The target was a low molecular weight protein-tyrosine phosphatase from Methanolacinia, possibly just one domain of the full protein. The site lay toward its C-terminal end, where a helical face ran beside beta strands and acidic side chains bordered a hydrophobic patch. The binder was a nanobody of 113 residues. All structures and changes in binding described here came from a computational model, and none was observed experimentally.

Target sequence: MRIVNENRSVLFICTHNSVRSFMAEYIGRSKYPDIVFRSAGIYPLEPDPAAGAVLKEEGIDTGDHRPSTIGSYSGDCFDLIVFMCPHAMRNAYSLPKSKEILLHEISVPAGGTGNLSGFRELRDSLKVFIDEIAETIRI

Starting nanobody sequence: QVQLVESGGGLVQPGRSLRLSCAASGYSSTFLRMAWYRQAPGKQRELVASIRISGITNYADSVKGRFTISRDNGKNTVYLQMNSLKPEDTAVYYCNVFAPIYWGQGTQVTVSS

Predicted structure:
């Protein structure tokens, strides 16, 4: 077991690990340092610069992030896996063990990197969702 | 739009049973946690029972052994089987879901002789 088992652990999965799961991981790590948050993609890509920018606005450092496949967590166990789109759930392979699996469908902002307002809305929505997850799994 | 539809409330005599149901519609998947809360007149809303996707349950001490929570993830529905009802169980019962949060409008349960 490579993940610390005395803390709760959450894996966020989306298609590219460039927006949704990336942002969810770093918001979670910033707000709840006692919970292990990780992220992965089916076909990982570098983070979208707008996703990084709106996290930086809140002092969240993402400089240690590396795009990760689900296979990066081979041999690990999670308390919760969250798929953030149906495509990622349908195309997941070699999924690590998890006590619970959730689909929380959320869209990337339209208009790409130029739509910082949309990325801020996504960030703020994820903050609420992560508060709800943390409240539920800490018990 | 997510909508929680509660049913099964009513008036019953002490010692009898009721079964509450709450179906969620307008959500493409299910919820990490589904729960029943209750609020009696003049009291704070309290957790009665909760159940996770995995089936992990939690009960208030006052209902342990009498109430059973269950869920059907395929129907996005949570149930509360309430046995051996007492006058102190009289309250409005609220359906609640977590991640994301939604609340039902409540259903009245009245236990009186």

Residues are numbered sequentially along each chain, without an antibody numbering scheme. In the starting complex, the nanobody's CDR1 hydrogen bonded to the target's Leu103, His104 and Glu105, along a strand and the loop after it. CDR2 gathered around the target's Glu100, and CDR3 lay against its helical residues Phe129, Glu132 and Glu135. Each candidate was made from, and compared with, the best design up to that point, called the reference.

The first candidate had tyrosine in place of Ile53, a CDR2 residue that packed on the target's Leu102 and hydrogen bonded through its backbone to the target's Glu100. It was far less likely to bind, by the model, and was discarded. No reliable pose emerged, so there were no new contacts to inspect. A long aromatic side chain may have been too much for a position so close to the strand.

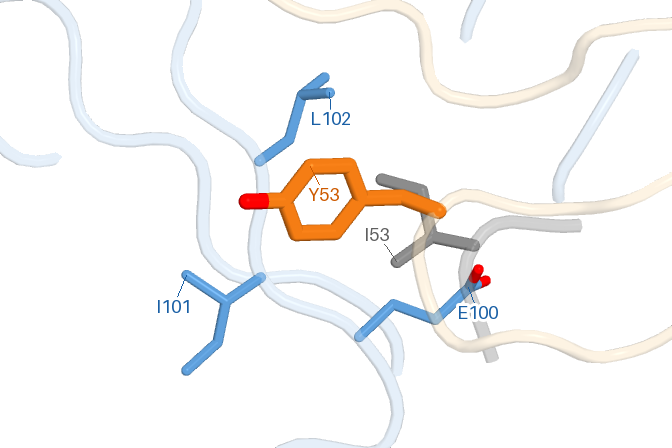
Tyrosine in place of Ile53 near the target's Glu100, Ile101 and Leu102, with the old side chain gray, the new one orange and target residues blue, as in all close-ups. Only one of the repeated predictions is pictured each time, with dashes for its possible hydrogen bonds; the description keeps to bonds found in a majority of the models.

Next came tryptophan in place of Ile101 in CDR3, where the isoleucine rested on the target's Glu132. The modelled interface improved, and this candidate became the reference. The tryptophan covered both Glu132 and Glu135, probably because its broad ring could lie across the aliphatic parts of both glutamates.

The pose also shifted. The nanobody's Leu32 gained packing on the target's Glu100, Phe98 reached the target's Leu102, and framework Tyr37 hydrogen bonded to the target's Glu135. In exchange, the nanobody's Ser29 let go of the target's Leu103, and Ile53 lost its backbone hydrogen bond. The benefit may therefore have owed something to the new seating.

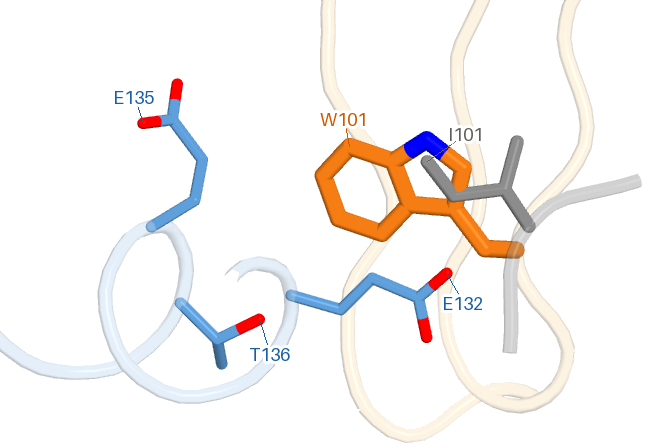
Tryptophan in place of Ile101, with the target's Glu132, Glu135 and Thr136.

Lysine was then put in place of Asn58, a CDR2 residue that only grazed the target's Ile139. The calculation strongly disfavored the mutation and could not place the nanobody with any certainty. So faint an original contact did not explain a loss of this size.

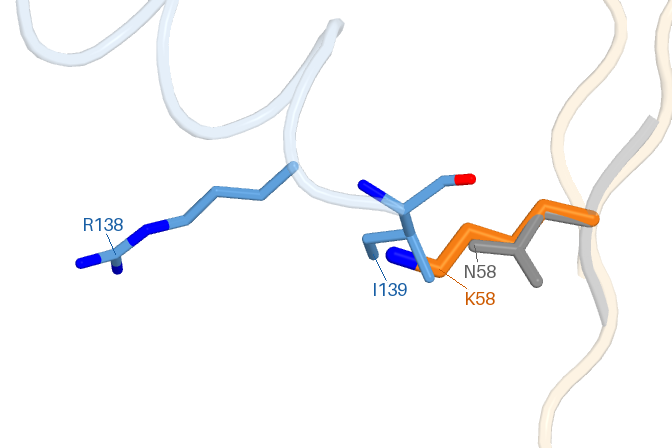
Lysine in place of Asn58, overlaid on the reference pose near the target's Arg138 and Ile139.

In CDR3, Ala99 sat against the target's Leu102, and the following candidate carried methionine in its place. This was a much poorer predicted binder, with no settled pose. Methionine suits a leucine neighbor chemically, so the likelier problem was room: the alanine may already have filled the available space.

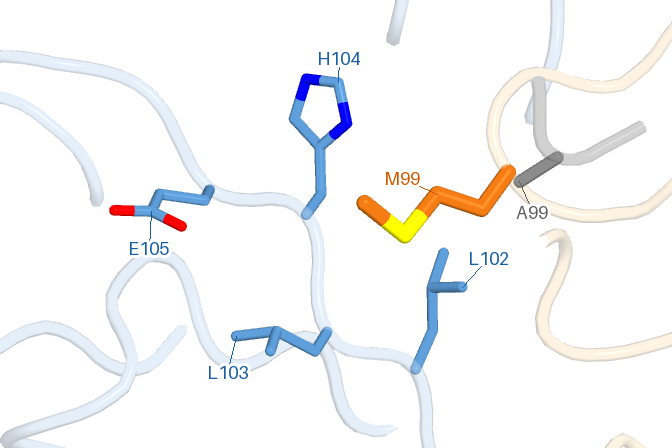
Methionine in place of Ala99, beside the target's Leu102, Leu103, His104 and Glu105.

One candidate combined tyrosine in place of Phe98 with leucine in place of Ala99. Both original residues touched the target's Leu102, and Phe98 also nestled against Phe129, Glu132, Ile133 and Thr136 of the helix. The modelled interface deteriorated badly, leaving no dependable structure. The hydroxyl may have been unwelcome in largely hydrophobic surroundings, or the leucine may have crowded the strand; the two effects could not be separated.

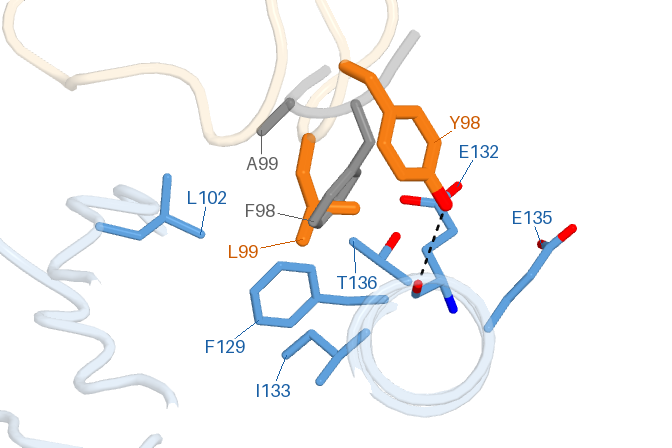
Tyrosine in place of Phe98 and leucine in place of Ala99, with the target's Leu102, Phe129, Glu132, Ile133, Glu135 and Thr136.

Tryptophan in place of Phe98 was tested alone, at that same junction between the target's Leu102 and its helix. It was predicted to be very harmful, and the model found no convincing arrangement of the chains. This suggested that aromatic character was not enough, and that the space fitted a phenyl ring better than a bulkier indole.

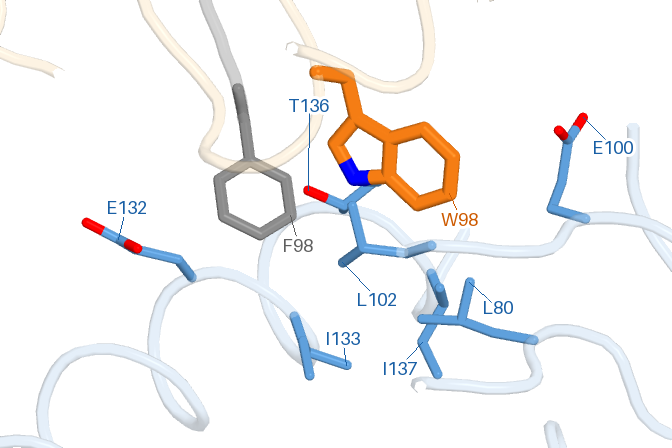
Tryptophan in place of Phe98, among the target's Leu80, Glu100, Leu102, Glu132, Ile133, Thr136 and Ile137.

Another pair put alanine in place of Leu32 in CDR1 and glutamine in place of Arg52 in CDR2. Both original side chains packed on the target's Glu100, and the arginine also formed a salt bridge with it and a hydrogen bond to the backbone of the target's Thr136. By the model, the candidate was much less likely to bind, and its pose was unresolved. Glutamine cannot form a salt bridge and alanine offers little packing surface, so either loss could have been responsible.

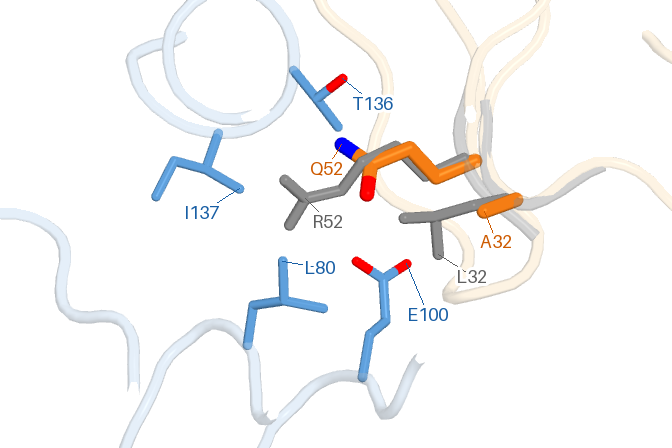
Alanine in place of Leu32 and glutamine in place of Arg52, overlaid on the reference pose with the target's Leu80, Glu100, Thr136 and Ile137.

Lysine in place of Arg52 came next, with valine in place of Ile56 in the same loop. The arginine linked the target's Glu100 and Thr136, whereas the isoleucine merely brushed the target's Lys99. The pair was heavily disfavored by the calculation and gave no trustworthy pose. Lysine kept the charge but lacked the branched guanidinium group that can serve two partners at once. That seemed the more plausible cause, although the valine could not be excluded.

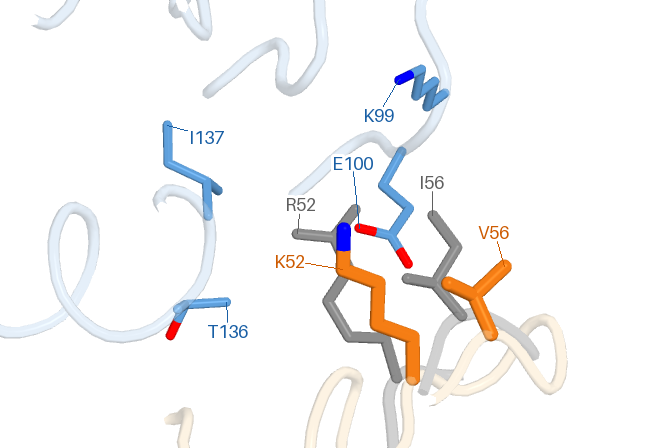
Lysine in place of Arg52 and valine in place of Ile56, overlaid on the reference pose with the target's Lys99, Glu100, Thr136 and Ile137.

Back in CDR3, a candidate had leucine in place of Phe98 and serine in place of Ala99, the residues that shared the target's Leu102, with Phe98 also meeting the helix. The result was a far poorer predicted binder that the model could not seat reliably. Leucine might have underfilled the ring's space, and serine brought a polar group to a hydrophobic contact. Together with the earlier variants, this hinted that both shape and polarity mattered here.

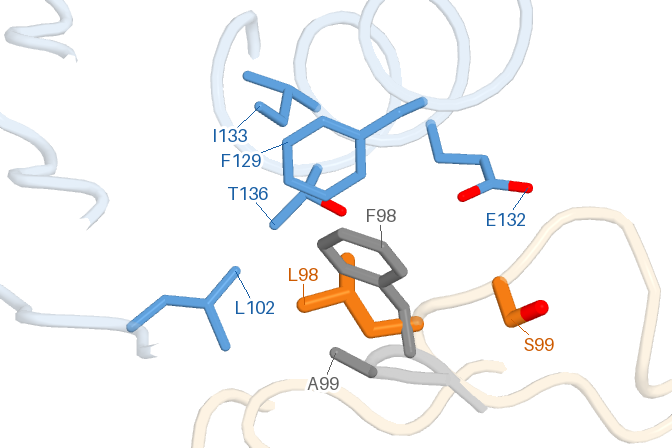
Leucine in place of Phe98 and serine in place of Ala99, overlaid on the reference pose with the target's Leu102, Phe129, Glu132, Ile133 and Thr136.

Lysine in place of Arg33 was paired with tryptophan in place of Arg52. Arg33, in CDR1, leaned on the target's Thr136, while Arg52 bonded to that residue's backbone and to the target's Glu100. The modelled interface deteriorated sharply, and no clear pose remained. An uncharged, rigid ring could hardly have reproduced the bonds of Arg52, though the change at position 33 may have contributed.

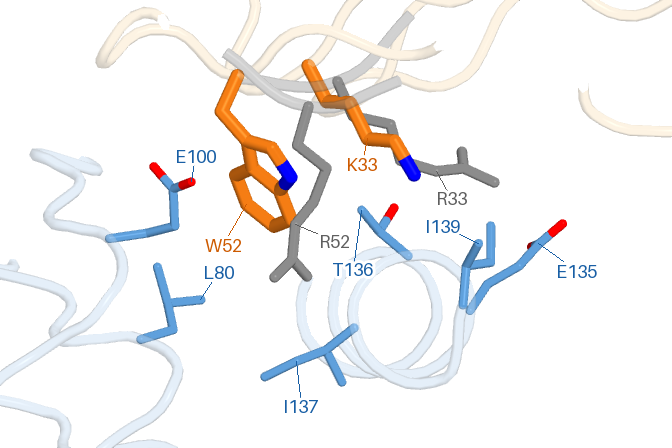
Lysine in place of Arg33 and tryptophan in place of Arg52, with the target's Leu80, Glu100, Glu135, Thr136, Ile137 and Ile139.

Aspartate in place of Asn58 revisited the CDR2 residue that lay just within reach of the target's Ile139. This mutation was predicted to be severely harmful, and the placement was uncertain. Since lysine had fared similarly, a preference for one sign of charge could not account for both results, and the contacts offered no explanation.

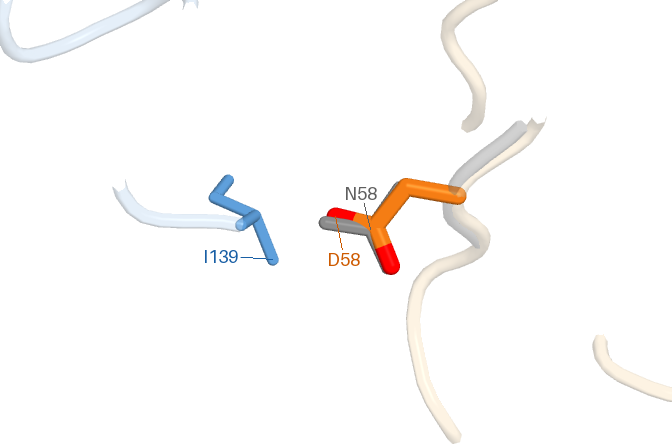
Aspartate in place of Asn58, overlaid on the reference pose beside the target's Ile139.

The next candidate had threonine in place of Arg52 and asparagine in place of Trp101, altering both the link to the target's Glu100 and Thr136 and the ring lying over its Glu132 and Glu135. The model judged it far less likely to bind and offered no firm pose. Both replacements were short and polar, and probably neither could span what its predecessor had. The reference kept Arg52 and Trp101.

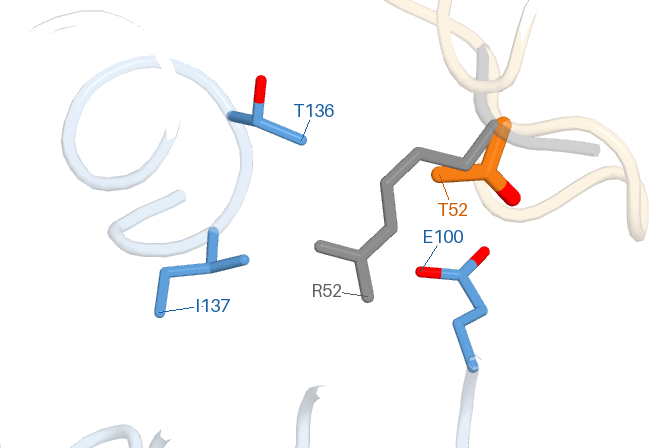
Threonine in place of Arg52, overlaid on the reference pose with the target's Glu100, Thr136 and Ile137.

Glycine in place of Ser29 was then combined with methionine in place of Trp101. The serine, in CDR1, no longer had a persistent target contact, while the tryptophan packed on the target's Glu132 and Glu135. This candidate was a better predicted binder and became the reference, carrying both mutations forward. Gly29 only skimmed the target's Leu103, and Met101 hydrogen bonded through its backbone to the target's Glu132.

The pose moved again. The nanobody's Tyr27 and Ser28 hydrogen bonded to the target's His104 and Glu105, respectively, and its Thr30 made a backbone-to-backbone hydrogen bond with the target's Leu103. Lost were the contacts of Leu32, Arg33 and Tyr37 with the target's Glu100, Thr136 and Glu135, in that order. Glycine's flexibility may have let CDR1 settle against the strand, or methionine may have let CDR3 reseat, but neither mutation was tested alone.

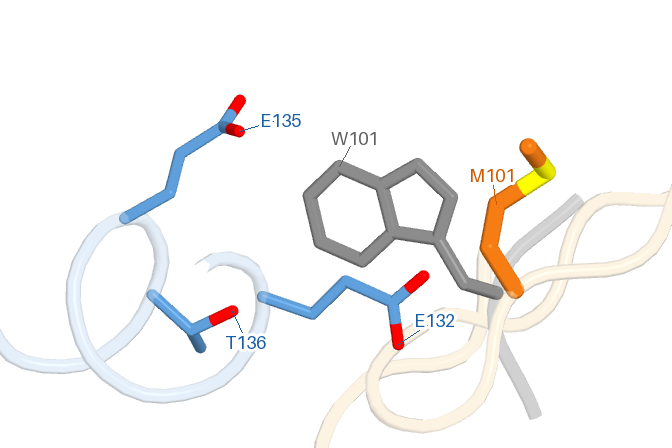
Methionine in place of Trp101, with the target's Glu132, Glu135 and Thr136.

On this background came histidine in place of Ser54, a CDR2 residue that packed on the target's Glu100 and hydrogen bonded to it through both backbone and side chain. The calculation disfavored it by a wide margin, with no credible pose. Histidine can donate a hydrogen bond too, but its ring was probably too large to preserve the serine's close approach.

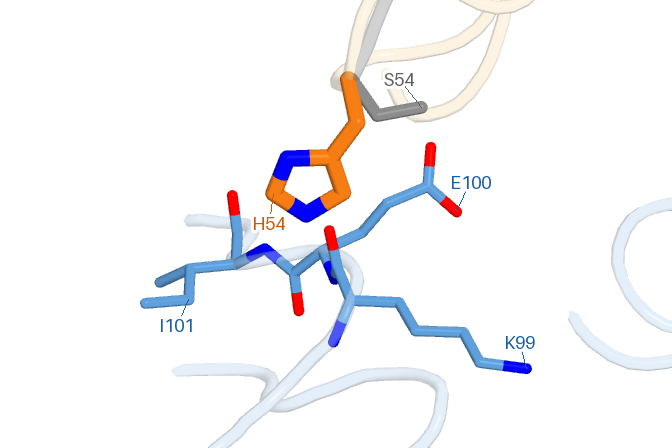
Histidine in place of Ser54, overlaid on the reference pose with the target's Lys99, Glu100 and Ile101.

Arginine was tried in place of Ile53, which by then packed on the target's Glu100 and Leu102. The candidate was a much poorer predicted binder and had no well-defined pose, despite the positive charge offered near a glutamate. Like tyrosine before it, arginine is longer and more polar than isoleucine, which suggested a need for compact hydrophobic packing.

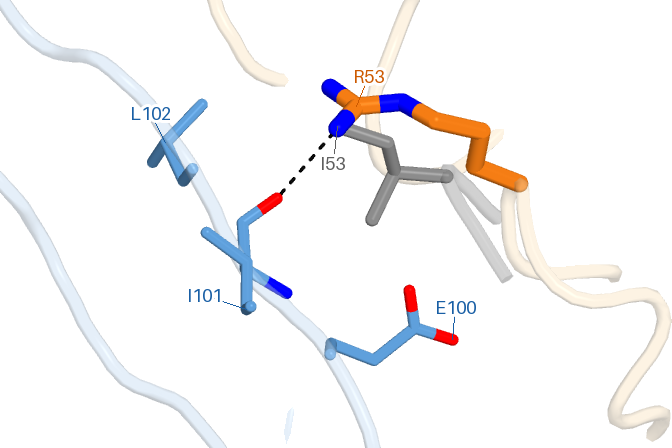
Arginine in place of Ile53, beside the target's Glu100, Ile101 and Leu102.

A further candidate had isoleucine in place of Leu32, which in this reference rested on the target's Leu80 and Thr136. The modelled interface deteriorated greatly, and no reliable pose was obtained. The two side chains are isomers, so shape was the likely issue: branching next to the backbone may have shortened the reach or disturbed CDR1.

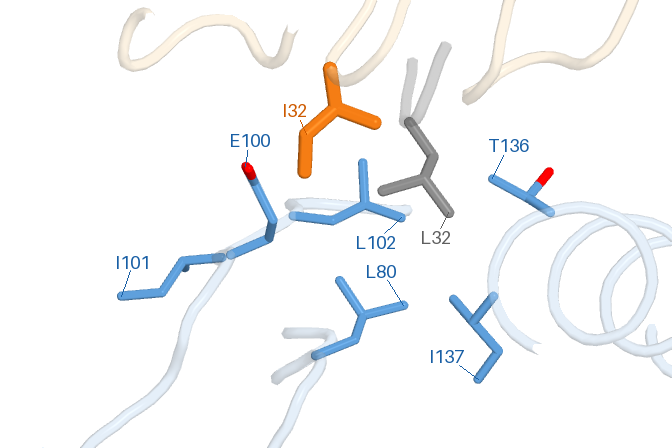
Isoleucine in place of Leu32, with the target's Leu80, Glu100, Ile101, Leu102, Thr136 and Ile137.

The best design overall had glycine in place of Ser29 and methionine in place of the original Ile101, reached by way of tryptophan. It was a far better predicted binder than the starting nanobody, and its interface was modelled with confidence.

Final nanobody sequence: QVQLVESGGGLVQPGRSLRLSCAASGYSGTFLRMAWYRQAPGKQRELVASIRISGITNYADSVKGRFTISRDNGKNTVYLQMNSLKPEDTAVYYCNVFAPMYWGQGTQVTVSS

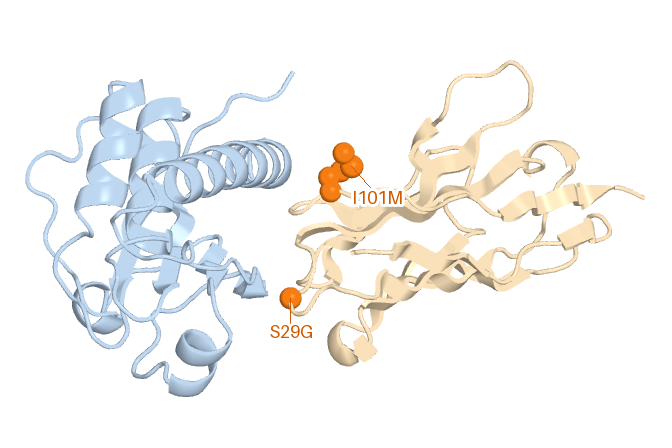
The whole final complex, with the target pale blue, the nanobody pale orange and the side chains that differ from the start shown as orange spheres.

Taken together, the predictions favored a binder that held the target's Glu100 with CDR2: arginine at 52 for the salt bridge and the bond to the target's Thr136 backbone, a small hydrogen-bonding serine at 54, and a compact hydrophobic isoleucine at 53 against the target's Leu102. In CDR1 they favored leucine at 32, over the target's Leu80 and Thr136, and hydrogen bonds from Tyr27, Ser28 and Thr30 to the target's Leu103 to Glu105 stretch. In CDR3 they favored phenylalanine at 98 and alanine at 99, which ended up against the helix, with Pro100 on the target's His104. Position 101 had room for variation, accepting tryptophan or, alongside Gly29, methionine.

The changes to avoid, by the model, were larger side chains at binder positions 53, 54, 98 and 99, beta branching at 32, and a charge of either sign at 58. Every candidate lacking Arg52 was also strongly disfavored, although each carried a second mutation. The predicted gains came from the edges of the interface, with the closely fitted central side chains left intact.